# Designing a nanobody against a Thelazia callipaeda nuclear receptor protein

The target is a nuclear receptor domain-containing protein from Thelazia callipaeda.

Target sequence: MVKKLCKICKRKATGRHYGVESCEACKCFFRRVAKSRVKYYCQNGGSCKIDLDKRSSCQACRFNLCIDAGMTFLRK

Starting nanobody, numbered sequentially along the chain: QVQLQESGGGLVQAGGSLRLSCAASERIPRDYIMGWFRQGPGKEREFAAAINWATGTTYYADSVKGRFTISRDNDKNTVYLQMNSLKPDDTAVYYCAAVSVLYADDPDDPSQWEYWGQGTQVTVSS

In silico complex, binder last:
């Protein structure tokens, strides 16, 4: 089986979540943002690189990557 | 608060074309779906087309598929509906609408959509 990478963070993908090939961490992050309805704001111009191994990863940029990759709750 | 303004409606003969525009008063957030609904005489408001603002992914009702094309211009904060091969049954008030992908799972359900324009009349004569 060809190993697939998360389109958001490049870790190992576990499947398609919310319409996007992604890992469990990004799946749970997107669901958590939707439940909390918290708006995140980038303090560094909106182009932060996302590395889940580092504590300083920007949540706003991670959310925008989820959106730009196509994550939605739409059933189509 | 986002305000949506439709334009481009009018009278056209069957087989003709029209292009509708919908301008948003503020920058449309990345997480939004923009769409068009229509309401014909004596009918309920029905979904026609939608576009994911971030990805450009499009969705169409079966009744318009192949004849209508939705598109967007991010720089102009505007969504368009190109309507070709128009039929008398396409006669309706056309409404622009918007909702976040976080808050909707069925684009066909008008009650899930957050923002609405005032509508523009399209009349297709036989």
């Amino acid at each position: 089986m060809v190993k697939k990478l998360c389109k958001i963070c490049k870790r190992k993908a576990t499947g398609r979540h919310y319409g996007v090939e992604s890992c469990e961490a990004c799946k749970c992050f997107f669901r958590r943002v939707a439940k909390s309805r918290v708006k995140y704001y980038c303090q560094n111009g909106g182009s932060c690189k996302i590395d889940l191994d580092k504590r300083s990863s920007c949540q706003a940029c991670r959310f925008n990557l989820c959106i730009d990759a196509g994550m939605t709750f739409l059933r189509k | 608060q986002v305000q949506l303004q439709e334009s481009g409606g009018g009278l056209v003969q069957a087989g003709g074309s029209l292009r509708l525009s919908c301008a948003a008063s503020e920058r449309i957030p990345r997480d939004y779906i923009m769409g068009w609904f229509r309401q014909g005489p004596g009918k309920e408001r029905e979904f026609a087309a939608a576009i994911n603002w971030a990805t450009g992914t499009t969705y169409y009702a079966d009744s318009v598929k192949g004849r209508f094309t939705i598109s967007r211009d991010n720089d102009k904060n505007t969504v368009y509906l190109q309507m070709n091969s128009l039929k008398p049954d396409d006669t309706a008030v056309y409404y622009c609408a918007a909702v976040s992908v976080l808050y909707a799972d069925d684009p066909d359900d008008p009650s899930q959509w957050e923002y609405w324009g005032q509508g523009t009349q399209v009349t297709v004569s036989s």

Every structure and every statement about binding here comes from computation rather than experiment.

1. The variant with Tyr59→Gln in CDR2 and Val101→Ile in CDR3 is predicted to bind much worse than the starting sequence. In that parent, Tyr59 lies against the target's Leu74 and Lys76, and Val101 against its Thr72. Glutamine gives up a broad aromatic face and isoleucine adds bulk, but the variant has no reliable pose to show which matters.

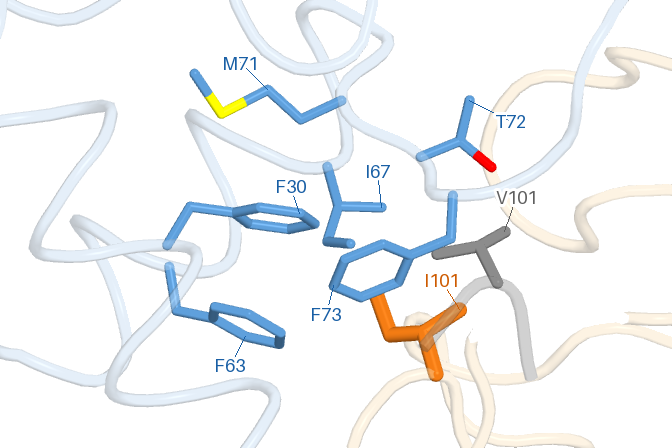
Val101→Ile near target Phe30, Ile67 and Thr72, with the old side chain gray, the new one orange and target residues blue. Only one of the repeated predictions is pictured each time, with dashes for its possible hydrogen bonds; the text counts only contacts that most of the models share.

2. Asp31→Gln in CDR1, with Tyr103→Trp, Asp105→Gly and Pro107→Gly in CDR3, gives a poorer predicted binder. In the parent sequence, Asp31 rests on target Phe63 and Ile67, Tyr103 on Arg37, and Pro107 on Lys76. Asp105 lies against target Phe73 and Arg75, holding the latter through both a salt bridge and a hydrogen bond between backbones. The new glycines may loosen CDR3, though the variant's placement is too uncertain to tell.

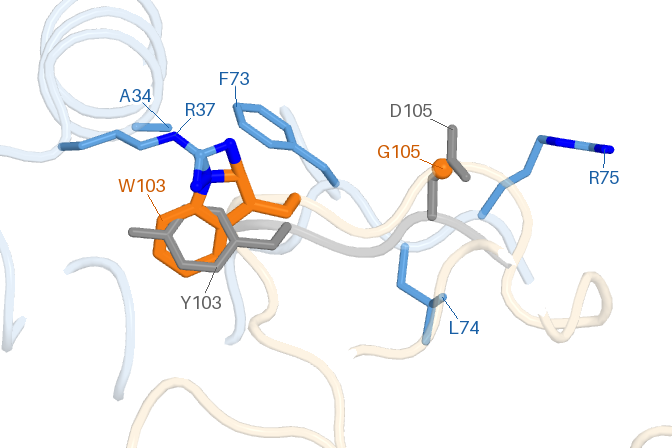
Asp105→Gly and Tyr103→Trp near target Arg37, Phe73 and Arg75.

3. With Asp105→Thr alone, the nanobody is predicted to bind better. Threonine keeps the contact with target Phe73 and the backbone hydrogen bond to Arg75, while losing the salt bridge and packing with that arginine. A negative charge therefore seems dispensable here, although the contacts do not explain the gain. This variant becomes the parent sequence.

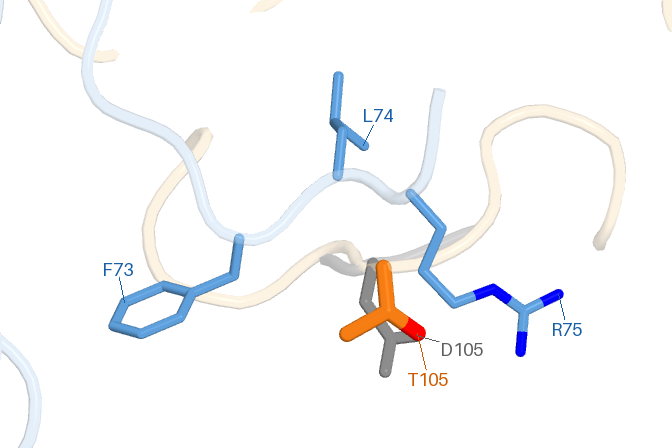
Asp105→Thr beside target Phe73, Leu74 and Arg75.

4. Ala54→His in CDR2 makes the nanobody much less likely to bind, by the model. The alanine's methyl group sits against Ile67 on a target helix, and with histidine no dependable complex emerges. A larger, more polar ring probably fits poorly against this hydrophobic side chain.

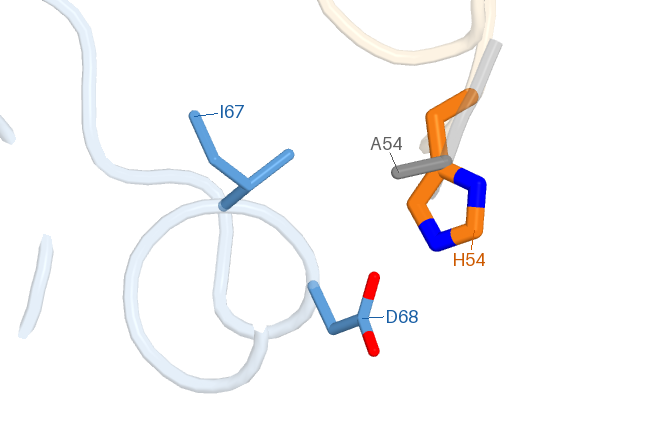
Ala54→His beside target Ile67 and Asp68.

5. Combining Ala54→Trp with Leu102→Phe in CDR3 yields a much poorer predicted binder. Leu102 ordinarily nestles among target Phe30, Ala34 and Phe63, but the variant cannot be placed with confidence. Both changes add hydrophobic bulk, and either could cause crowding. The result agrees with the histidine variant in suggesting little room at position 54.

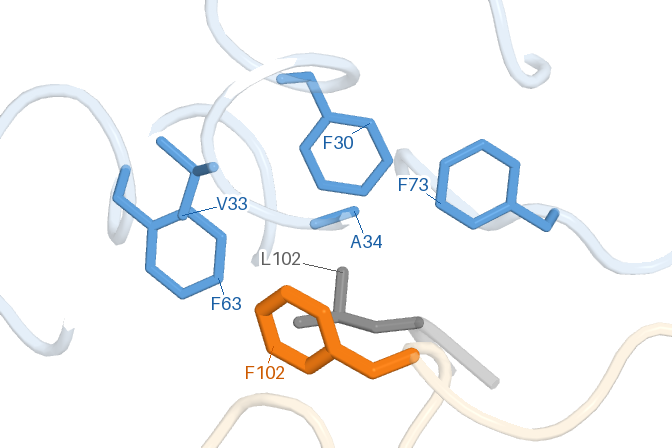
Leu102→Phe near target Phe30, Ala34 and Phe63, with the variant overlaid on the earlier design's pose.

6. Thr57→Gln in CDR2 leaves predicted binding about the same. Neither side chain makes a lasting contact with the target, so exchanging one polar group for another plausibly matters little. Arg30 in the nanobody's CDR1 gains packing against target Asp68, without evident benefit, and the parent sequence stays.

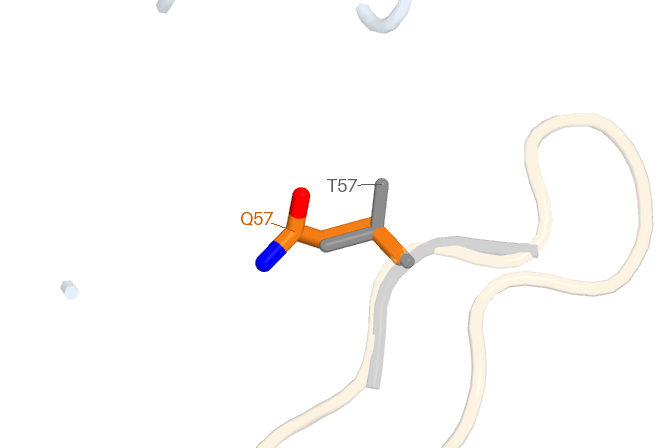
Thr57→Gln, with no target residue near enough to be drawn.

7. The pair Tyr103→Asn and Ala104→Ile, both in CDR3, is predicted to bind better. Asparagine only grazes target Arg37, where tyrosine was packed. Isoleucine, however, settles against target Leu74, whereas alanine scarcely reached Phe73 or Leu74. The nanobody's Arg30 also gains packing on target Ile67 and Asp68. Hydrophobic contact with Leu74 is a plausible source of the gain, though the changes are not tested separately. Both are carried forward.

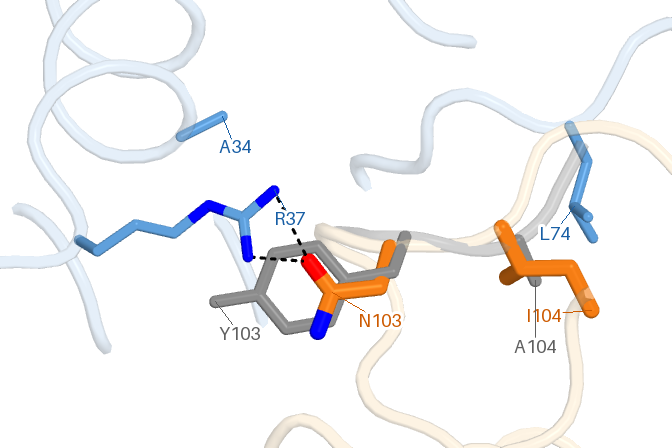
Ala104→Ile and Tyr103→Asn near target Ala34, Arg37 and Leu74.

8. A variant carrying Asp31→Thr and Ile33→Leu in CDR1, plus Thr55→Val and Tyr59→Asp in CDR2, is much less likely to bind, by the model. In the parent sequence, Ile33 and Tyr59 both lean on target Leu74, Asp31 meets Phe63 and Ile67, and Thr55 skims the stretch from Ile67 to Gly70. Disturbing the cover around Leu74 may be costly, but no trustworthy pose is available to check this.

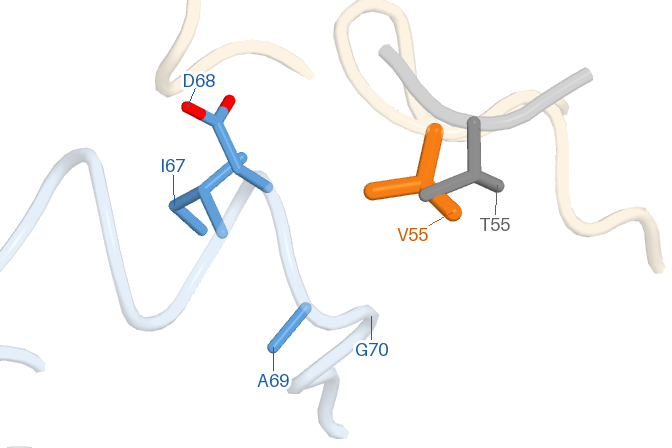
Thr55→Val beside target Ile67, Asp68, Ala69 and Gly70.

9. Together, Thr57→Ser, Tyr59→Arg, Leu102→Gly and Asn103→Arg make a better predicted binder. Ser57, like threonine, stays clear of the target. Arg59 trades packing on target Leu74 for a hydrogen bond to the backbone of Arg75, and Arg103 donates one to the backbone of target Lys35. These arginines lie near the target's positively charged Lys76 and Arg37, respectively, so their reach to the backbone may offset some repulsion. Gly102 gives up the leucine's packing and only brushes target Ala34, Lys35 and Phe73. Meanwhile the nanobody's Val101 shifts from target Thr72 to Phe30, perhaps using the vacated space. No change can take sole credit, and all four enter the parent sequence.

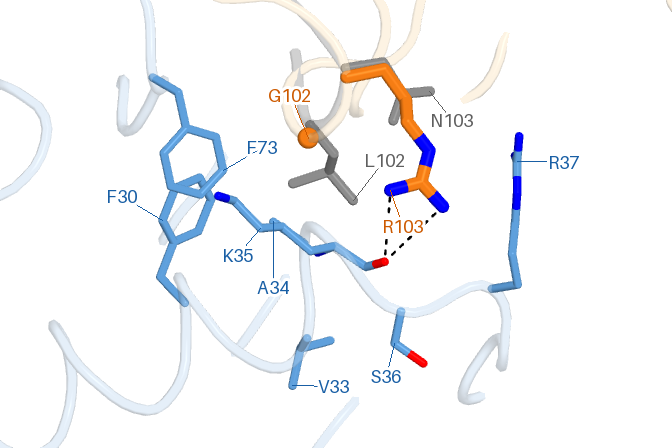
Leu102→Gly and Asn103→Arg near target Phe30, Ala34, Lys35 and Arg37.

10. Val101→Ile with Thr105→Gly is predicted to bind worse. Ile101 lies against target Ile67 and Thr72 instead of Phe30. Gly105 preserves the backbone bond to target Arg75 but has no side chain to offer Phe73. Although Gly102 gains a backbone hydrogen bond to target Lys35, CDR1 loses packing: Arg30 on target Asn64 and Ile67, and Ile33 on Leu74. The lost packing apparently outweighs the new bond.

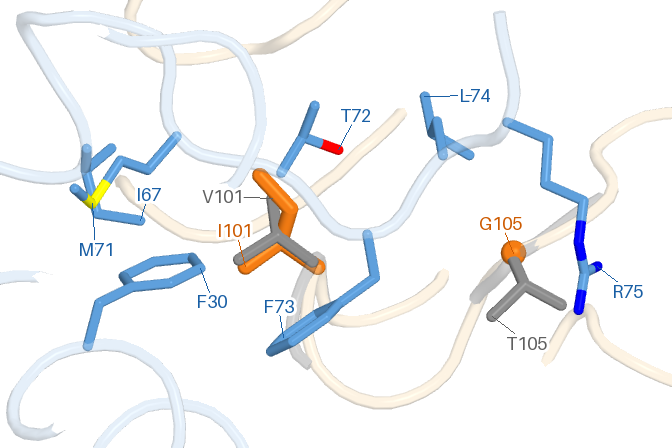
Val101→Ile and Thr105→Gly near target Phe30, Ile67, Thr72, Phe73 and Arg75.

11. The changes Ile33→Ala, Arg59→Tyr, Arg103→Ser and Thr105→Glu produce a much poorer predicted binder. They remove both arginines that bond to the target backbone, shorten the side chain resting on target Leu74, and put a long acidic group where threonine meets Phe73. The model finds no convincing arrangement, so these effects cannot be separated.

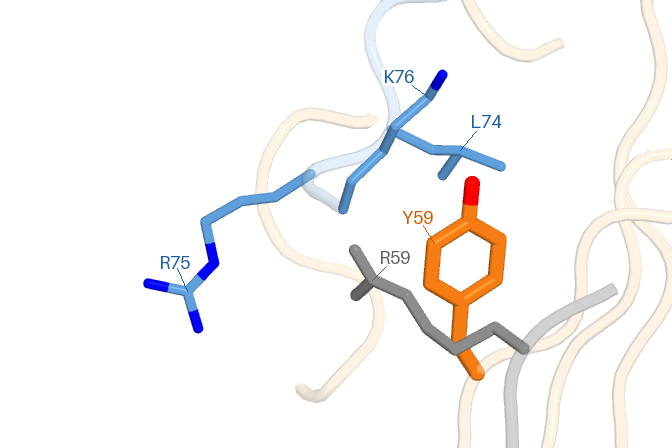
Arg59→Tyr beside target Leu74, Arg75 and Lys76.

12. With Asp31→Ser, Ile33→Leu, Gly102→Ser and the CDR3 change Glu114→Gly, the nanobody is predicted to bind much worse. By now the parent's Asp31 forms a salt bridge with target Lys39. Serine loses this and the Phe63 contact, keeping only Ile67. Leu33 slips off target Leu74, and position 114 makes no lasting contact in either form. Ser102 packs against target Ala34 and Phe73 and gains a backbone hydrogen bond to Lys35. However, Val101 moves from target Phe30 back to Thr72, and Arg59 loses its bond to target Arg75. Local gains at position 102 seem unable to repay these wider losses.

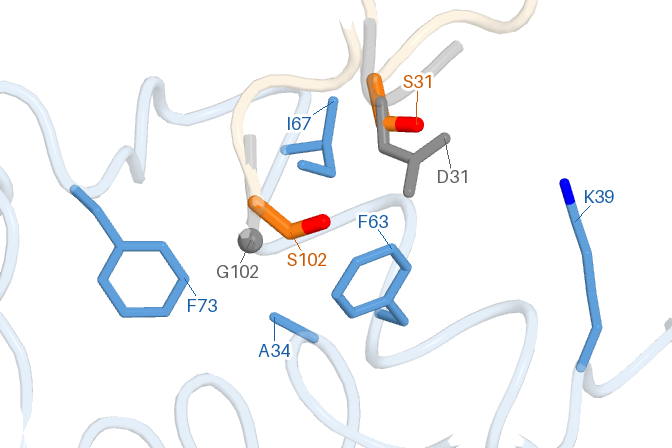
Gly102→Ser and Asp31→Ser near target Ala34, Lys39, Phe63, Ile67 and Phe73.

13. Asp31→Asn with Val101→Thr is much less likely to bind, by the model. Both changes roughly preserve shape while altering chemistry. Asparagine lacks the charge that pairs with target Lys39, and threonine replaces a methyl with a hydroxyl at the position facing target Phe30. With no settled pose, either remains a possible cause.

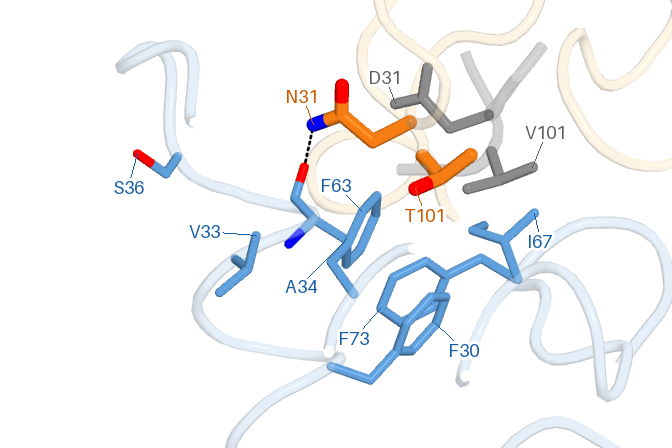
Asp31→Asn and Val101→Thr near target Phe30, Phe63 and Ile67.

14. Introducing Asp31→Gly, Val101→Leu, Gly102→Asn and Glu114→Asp gives a much poorer predicted binder. The acidic partner of target Lys39 disappears, and CDR3 gains bulk near target Phe30 and Ala34. These are likelier causes than the conservative change at position 114, which lacks a steady contact in the parent, but the variant's binding geometry is unresolved.

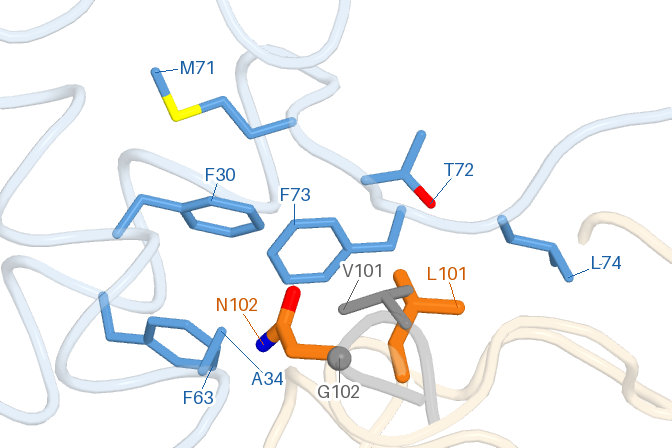
Gly102→Asn and Val101→Leu near target Phe30, Ala34, Phe63 and Phe73.

15. The variant with Glu114→Tyr alone is predicted to bind about as well as the parent sequence. Neither residue engages the target consistently, which probably explains why swapping an acid for an aromatic ring has so little effect. Glutamate is retained.

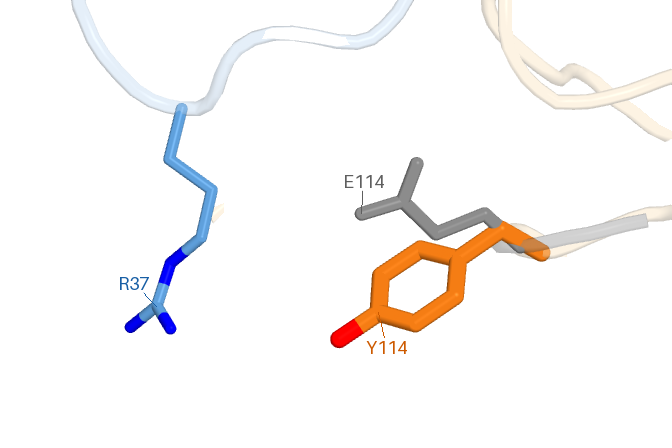
Glu114→Tyr, with target Arg37 drawn.

16. Thr105→Asp, a return to the starting residue, makes no appreciable difference to predicted binding. Aspartate keeps the Phe73 contact and the backbone bond to target Arg75, and it also packs against that arginine, without the original salt bridge. The advantage of threonine in variant 3 thus appears to depend on the surrounding sequence. The parent keeps Thr105.

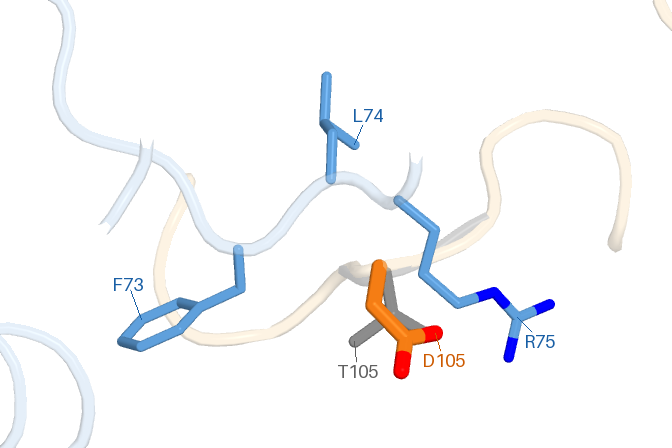
Thr105→Asp beside target Phe73, Leu74 and Arg75.

17. Gly102→Ala with Ile104→Val is predicted to bind worse. Ala102 packs on target Ala34 and gains a backbone hydrogen bond to Lys35. Val104 still reaches target Leu74, now joined by the nanobody's Pro107. Yet, as in variant 12, Val101 leaves target Phe30 for Thr72 and Arg59 loses its bond to target Arg75. The repeated pattern suggests that a side chain at position 102 displaces Val101, although a contribution from the smaller Val104 cannot be excluded.

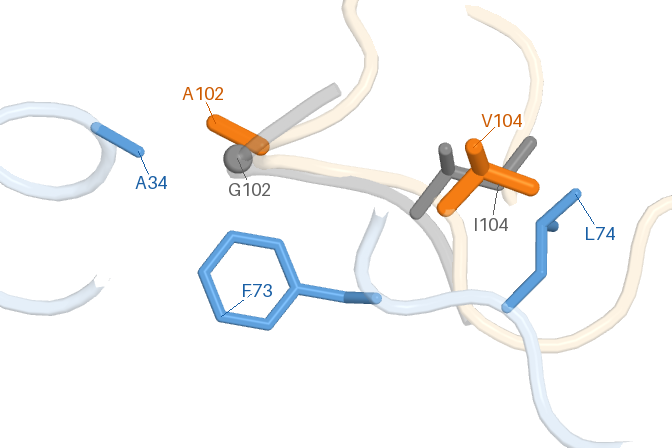
Gly102→Ala and Ile104→Val near target Ala34, Phe73 and Leu74.

18. Val101→Gln on its own makes the nanobody much less likely to bind, by the model, and leaves it without a credible pose. A long polar side chain replaces the compact hydrophobic one resting on target Phe30. Together with the isoleucine, threonine and leucine variants, which all carry other changes, this suggests that both size and hydrophobicity matter here.

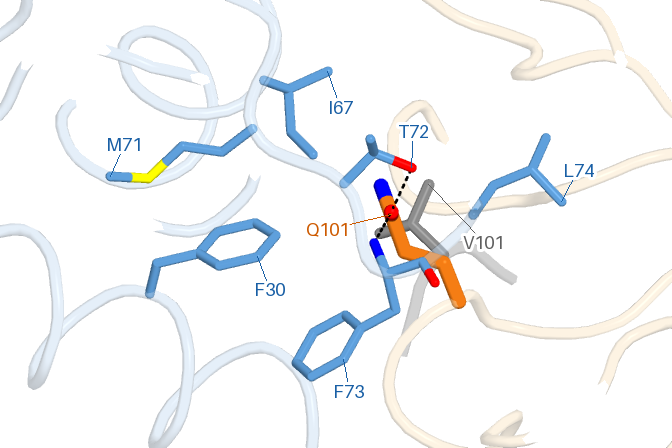
Val101→Gln near target Phe30, Ile67, Thr72 and Phe73.

The best design overall is variant 9, which differs from the start by Thr57→Ser, Tyr59→Arg, Leu102→Gly, Tyr103→Arg, Ala104→Ile and Asp105→Thr. It is predicted to bind much better than the starting nanobody, and its modelled interface is moderately confident.

Final sequence: QVQLQESGGGLVQAGGSLRLSCAASERIPRDYIMGWFRQGPGKEREFAAAINWATGSTRYADSVKGRFTISRDNDKNTVYLQMNSLKPDDTAVYYCAAVSVGRITDPDDPSQWEYWGQGTQVTVSS

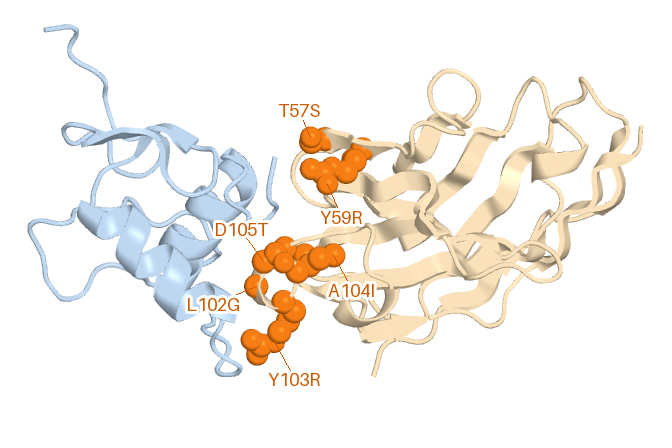
The final complex, with the target pale blue, the nanobody pale orange and side chains that differ from the start as orange spheres.

Against the target's helices, the predictions favor a compact hydrophobic Val101 on Phe30, with glycine beside it at position 102. In CDR1, they favor keeping Arg30, which pairs with target Asp68 and lies along Asn64 and Ile67, and an acidic Asp31, which pairs with Lys39 and rests on Phe63 and Ile67.

Along the target's C-terminal loop, they favor branched hydrophobic Ile33 and Ile104 on Leu74. Position 105 suits a short side chain, threonine or aspartate, that meets target Phe73 while the backbone bonds to Arg75. Long hydrogen-bond donors, Arg59 and Arg103, reach the target backbone at Arg75 and Lys35 despite nearby positive charges. Positions 57 and 114 appear tolerant.

The predictions most clearly disfavor histidine at position 54, where bulk probably does not fit, and glutamine at position 101. They also argue against replacing Asp31 or Ile33, enlarging Gly102, or putting glycine at position 105, although that evidence comes from combined changes.